Shaping a minibinder for a bacterial 7-cyano-7-deazaguanine reductase

The target was NADPH-dependent 7-cyano-7-deazaguanine reductase, a bacterial enzyme that helps make the modified tRNA nucleoside queuosine. The site consisted mostly of strands and their adjoining loops, with an arginine contributed by a helix.

The target sequence: MDFTETPSADQLETFPNPKPGRDYSIEIICPEFTSVCPKTGQPDYGTIVFTYTPGEKCVELKSLKLYLQRFRNQGIFYEQVTNRLLDDFVEASQPVRCVVVSKWTPRGGISTNVTASYTAEQTRPG

The starting minibinder, 76 residues long: GKKYSYSEEEIKEMLEHRYRQIREYFKNESAKERYERFLSIVELMREDFIDENLEVLKKIAKKYENIMIEEIKKEQ

Modelled complex:
Amino acid sequence: MDFTETPSADQLETFPNPKPGRDYSIEIICPEFTSVCPKTGQPDYGTIVFTYTPGEKCVELKSLKLYLQRFRNQGIFYEQVTNRLLDDFVEASQPVRCVVVSKWTPRGGISTNVTASYTAEQTRPG
Amino acid sequence: GKKYSYSEEEIKEMLEHRYRQIREYFKNESAKERYERFLSIVELMREDFIDENLEVLKKIAKKYENIMIEEIKKEQ
């Protein structure tokens, strides 16, 4: 894998939702996430949790794992990466709702958790 | 890869946090599965540490590994 390549939404693969219109939730727990602190140059370790209600498509997990691994050497703040993960996940899968929570190992006794959420706008019959 | 230096206190904080997250998120998996996840996480961290930190990492990680090994024995 080329770690110099920028992570992007088109790296996430999807497959058809087996129950479109059903209000159900999928939780994906990714405990091996690493990025780089822009200020110190040191690794930041975290758990990323994606919780989503799929629309027409579900996210394929092997592609998600590989997508997440591309952040290994990315200098990016906790807030930036959490929102980037949400944006890419939403772009790829177009869910009804999606929440990304990131939970980071402490620095100087301070623990950071970031929550970012998306809800699709309802369309009106025309 | 680049290697990083950490204080003993930083290593303690990182490992305690990782251990607690595994217990929280994977409580419904077997004790053996949680143990294997912990080992994988420690190995990823080890790859980032300077050689001088590796004995401290091993010592602190061993504390949690021993707890998890005892949990595996109880499930058998």

The binder met the site with two helices and nearby loop residues. Each candidate was made by swapping residues in the best design so far, called the template, and was then compared with it. All structures and outcomes here are a model's predictions, plausible but untested by experiment.

The first candidate was Ser40→Arg, in the binder's second helix, where the serine hydrogen-bonded to the target's Glu32. It was predicted to bind about as tightly as the template and was not kept. Arginine lay against Glu32 and formed a salt bridge, but the binder's Arg18 lost its hydrogen bond to target Thr47, perhaps offsetting the gain.

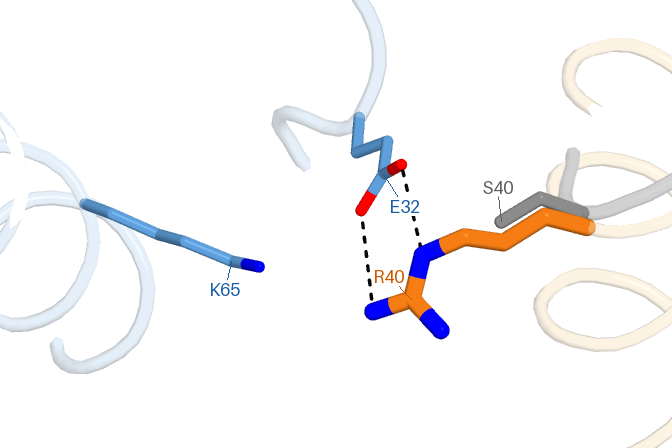
Ser40→Arg beside target Glu32 and Lys65, with the old side chain gray, the new one orange and target residues blue. In every panel, a dashed line is a polar contact in that particular model; the text goes by what most predictions agree on, which may be fewer bonds.

Next came Tyr6→Leu + Asp48→Glu. The loop residue Tyr6 only grazed target Gln42, Pro43 and Tyr45. Asp48, in the second helix, rested on Pro43, hydrogen-bonded to Tyr45 and formed a salt bridge with target Arg72. This candidate was predicted to bind much more weakly. The model could not place it reliably, and either swap might have been responsible.

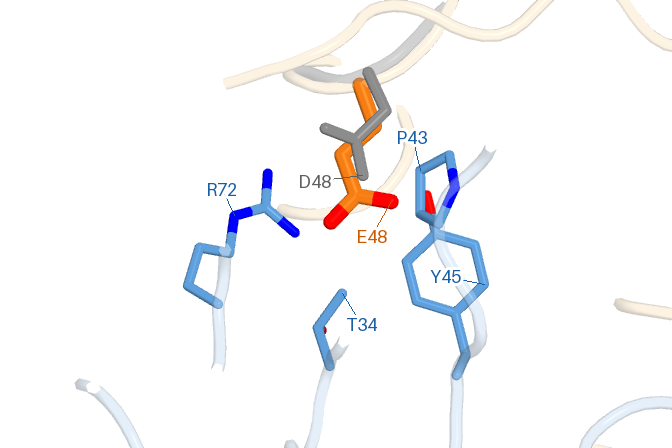
Asp48→Glu, laid onto the earlier pose, with target Thr34, Pro43, Tyr45 and Arg72.

Asp48→Asn changed only the aspartate that met target Pro43, Tyr45 and Arg72. Predicted binding was far weaker, with no dependable bound arrangement. Asparagine is about the size of aspartate but neutral, which suggested that the negative charge facing Arg72 mattered.

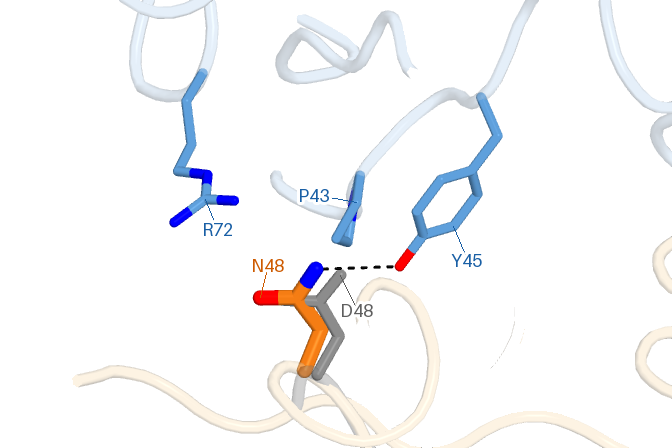
Asp48→Asn with target Pro43, Tyr45 and Arg72.

Tyr4→Trp + His17→Phe altered two rings. Tyr4, in the opening loop, lay along target Gly41, Gln42 and Pro43 and hydrogen-bonded to the glycine's backbone. His17, in the first helix, touched target Trp104, Thr105 and Pro106 and bonded to the Trp104 backbone. The pair was predicted to bind more tightly and became the template. Both hydrogen bonds disappeared, but Trp4 also reached target Thr40, and Phe17 added target Lys103. Broader nonpolar contact probably outweighed the lost bonds, though neither swap could be credited alone.

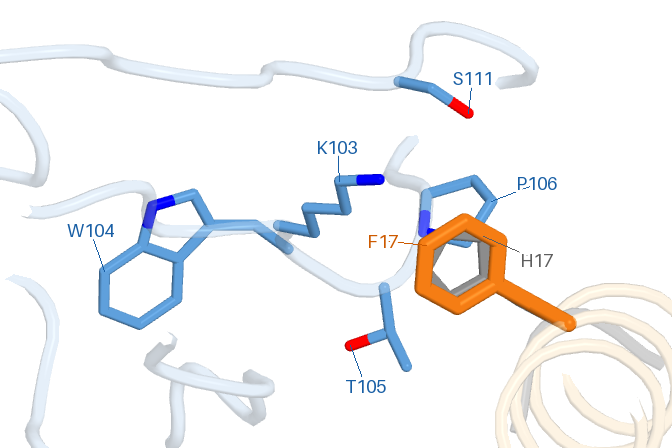
His17→Phe with target Lys103, Trp104, Thr105 and Pro106.

In Leu44→Thr + Asp48→Glu, both in the second helix, the leucine had leaned on target Glu32 and the aspartate had linked target Tyr45 and Arg72. The candidate was predicted to bind far more weakly. No trustworthy placement emerged, and the recurrence of glutamate cast suspicion on position 48.

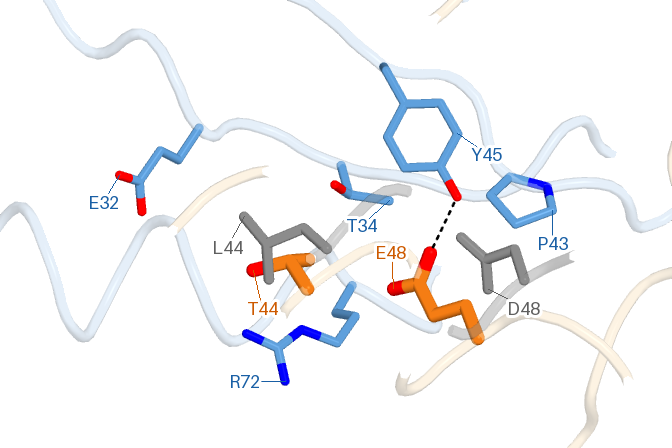
Leu44→Thr + Asp48→Glu with target Glu32, Pro43, Tyr45 and Arg72.

Arg18→Phe replaced a first-helix residue that hydrogen-bonded to the target's Pro31 backbone and Thr47 and touched its Thr105. Predicted binding was essentially unchanged, so the template stayed. The ring settled against target Tyr45 and Thr105, and the second helix gained contact with target Glu32 and Tyr45. That packing may have merely repaid the lost hydrogen bonds, which included those from binder Glu13 and Gln21.

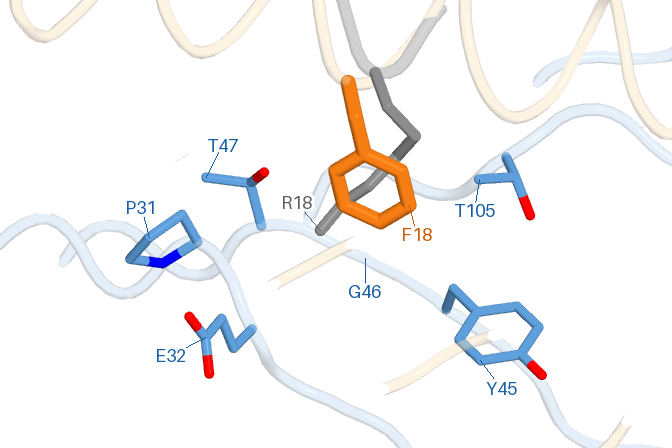
Arg18→Phe with target Pro31, Tyr45, Thr47 and Thr105.

Tyr6→Met + Phe26→Trp involved two loop residues: Tyr6 brushed target Gln42 and Pro43, while Phe26 sat against target Ile29 and Pro31. The result was predicted to bind much more weakly and could not be positioned with confidence. Tryptophan may have been too bulky, or the tyrosine may have supported its loop, but there were no reliable contacts to decide.

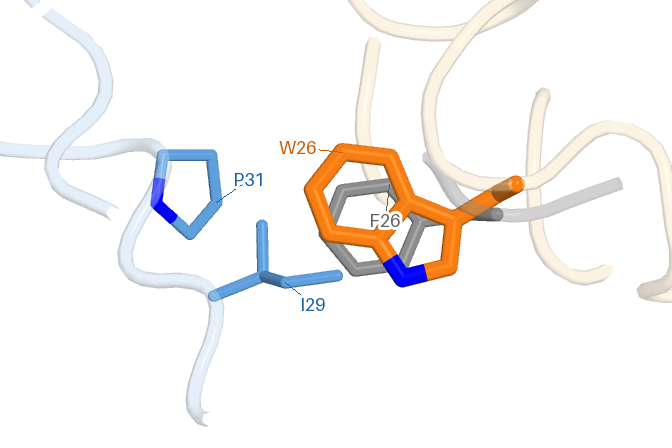
Phe26→Trp with target Ile29 and Pro31.

Trp4→Ile exchanged the ring that spanned target Thr40 through Pro43. With this swap alone, the binder was predicted to bind far more weakly. Isoleucine reached only Gln42 and Pro43, and a new salt bridge from binder Glu47 to target Arg72 did not compensate. This stretch seemed to suit a broad, flat ring.

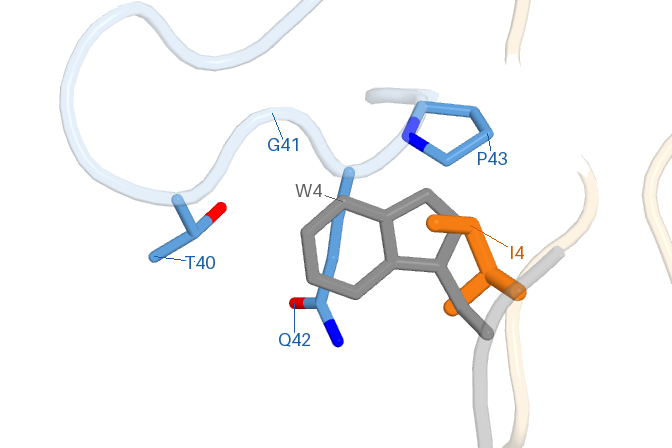
Trp4→Ile with target Thr40, Gly41, Gln42 and Pro43.

Leu44→Phe + Asp48→Asn returned to the leucine beside target Glu32 and the aspartate facing target Tyr45 and Arg72. Much weaker binding was predicted, and the binder's placement was uncertain. Asparagine had already done similar damage on the starting design, so little could be learned about Phe44.

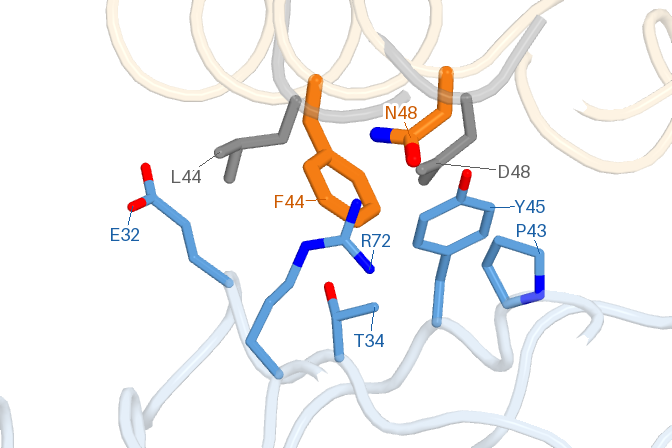
Leu44→Phe + Asp48→Asn, laid onto the earlier pose, with target Glu32, Pro43, Tyr45 and Arg72.

Tyr25→Asp + Ser40→Tyr followed. Tyr25, in the first helix, covered target Ile29, Thr47, Val49 and Lys103 and hydrogen-bonded to the lysine, while Ser40 bonded to target Glu32. The candidate was predicted to bind about as well as the template and was set aside. Asp25 still touched Ile29 and made a salt bridge with Lys103, and Tyr40 lay against Glu32. These gains may have balanced the loss of the ring at 25.

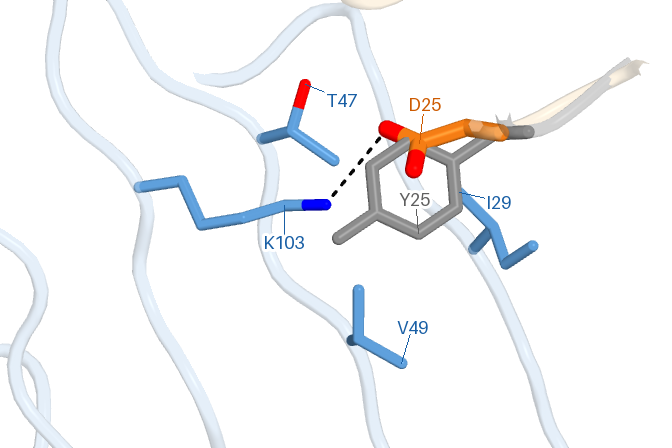
Tyr25→Asp with target Ile29, Thr47, Val49 and Lys103.

Asp48→Glu was then tried alone, at the contact with target Pro43, Tyr45 and Arg72. It was predicted to bind far more weakly, leaving no credible complex to inspect. Glutamate keeps the charge but adds a carbon, so this position apparently depended on reach as well as charge.

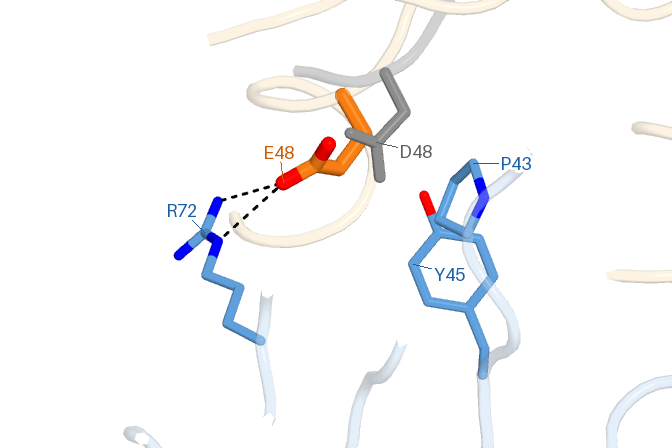
Asp48→Glu with target Pro43, Tyr45 and Arg72.

Tyr25→Phe + Phe26→Met changed the neighboring rings around target Ile29, the first also bonded to target Lys103 and the second touching target Pro31. Predicted binding weakened sharply. Phe25 preserved the packing but lacked the hydroxyl for Lys103, and Met26 found no lasting contact. Either loss could have mattered, and a new salt bridge from binder Arg37 to target Glu32 did not rescue the design.

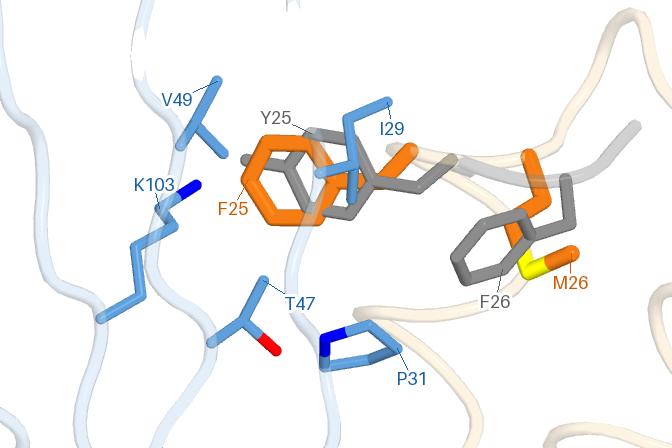
Tyr25→Phe + Phe26→Met with target Ile29, Pro31, Thr47, Val49 and Lys103.

In Glu13→Asp + Arg18→Phe, the first-helix glutamate had hydrogen-bonded to the backbone of target Gly109, and the arginine to target Pro31 and Thr47. The prediction was for roughly equal binding, and the template stood. The shorter Asp13 only skimmed target Pro106, while Phe18 again met target Tyr45 and Thr105, in what looked like an even trade of hydrogen bonds for packing.

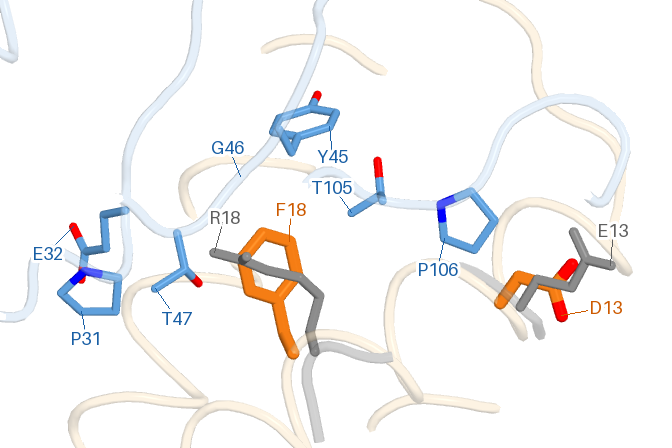
Glu13→Asp + Arg18→Phe with target Pro31, Tyr45, Thr47, Thr105 and Pro106.

Tyr6→Met + Met45→Asn replaced the tyrosine lightly touching target Gln42 and Pro43 and a second-helix methionine resting on target Tyr45. This pair was predicted to bind much more weakly. Met6 now reached Tyr45, but Asn45 made only glancing contact, and binder Trp4 and Phe17 lost target Thr40 and Pro106, respectively, while gaining other neighbors. A short polar residue probably suited the Tyr45 ring poorly, although every candidate lacking Tyr6 had also fared badly.

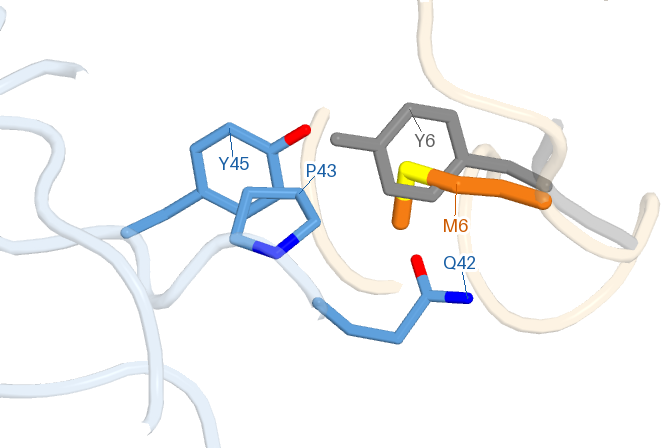
Tyr6→Met, with the old binder laid onto the new pose, near target Gln42, Pro43 and Tyr45.

Met45→Ile changed just the methionine against target Tyr45. It was predicted to bind more tightly and was carried forward. Isoleucine touched the same tyrosine, so the contacts did not explain the gain. Its stiffer, branched side chain may have given up less freedom on binding.

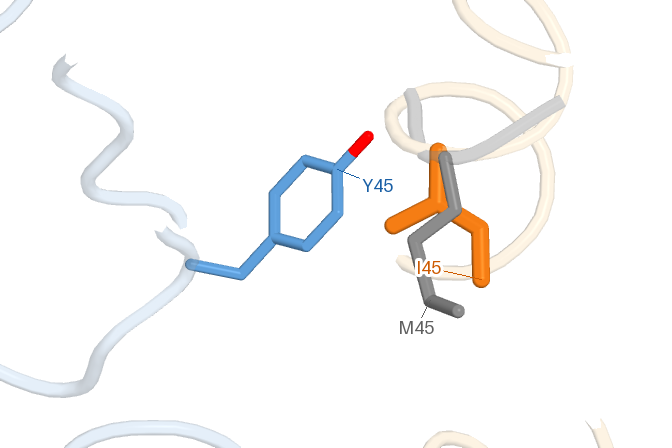
Met45→Ile with target Tyr45.

Arg18→Phe + Ser40→Arg replaced the arginine hydrogen-bonded to target Pro31 and Thr47 and the serine bonded to target Glu32. The combination was predicted to bind more tightly and became the template. Phe18 pressed against target Tyr45 and Thr105, Arg40 formed a salt bridge with Glu32, and binder Phe17 traded target Pro106 for Gly46 and Lys103. Each swap had made little difference alone on earlier templates, so they may have helped each other or depended on the binder's new Ile45.

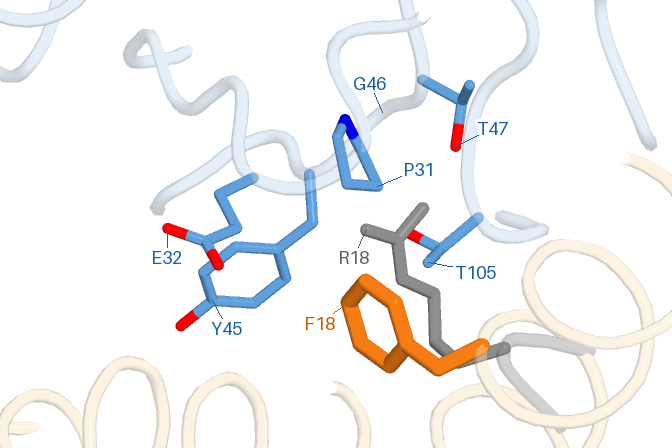
Arg18→Phe with target Pro31, Glu32, Tyr45, Gly46, Thr47 and Thr105.

That candidate was the best overall. It carried Tyr4→Trp + His17→Phe + Arg18→Phe + Ser40→Arg + Met45→Ile and was predicted to bind far more tightly than the start, with a confidently modelled interface.

The final sequence: GKKWSYSEEEIKEMLEFFYRQIREYFKNESAKERYERFLRIVELIREDFIDENLEVLKKIAKKYENIMIEEIKKEQ

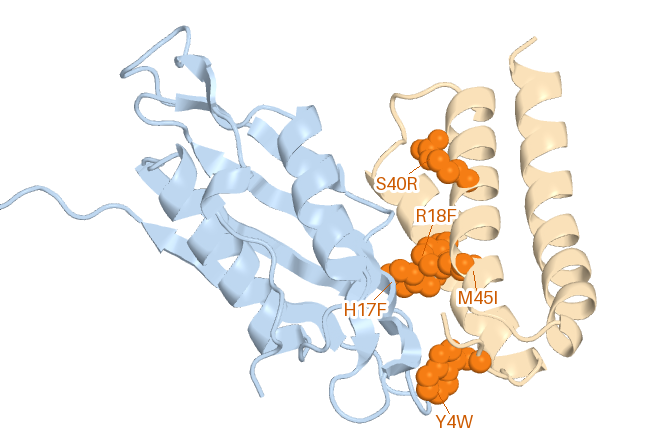
The final complex, with the target pale blue, the binder pale orange and side chains changed from the start as orange spheres.

The predictions most clearly favored aspartate at binder position 48, facing target Tyr45 and Arg72. They also favored broad nonpolar contact: tryptophan at 4 across target Thr40 to Pro43, isoleucine at 45 on target Tyr45, and phenylalanines at 17 and 18 around target Thr105. Arginine at 40 complemented target Glu32, though it and both phenylalanines featured in gains only as parts of pairs. The favored design also kept Phe26 on target Ile29 and Pro31, and a residue at 25 able to bond with target Lys103.

By the same predictions, the swaps to avoid were lengthening or neutralizing the binder's Asp48 and putting a smaller aliphatic side chain at 4. Replacing its Tyr6 or Phe26, or making position 45 polar, also looked risky, although that evidence came only from paired swaps.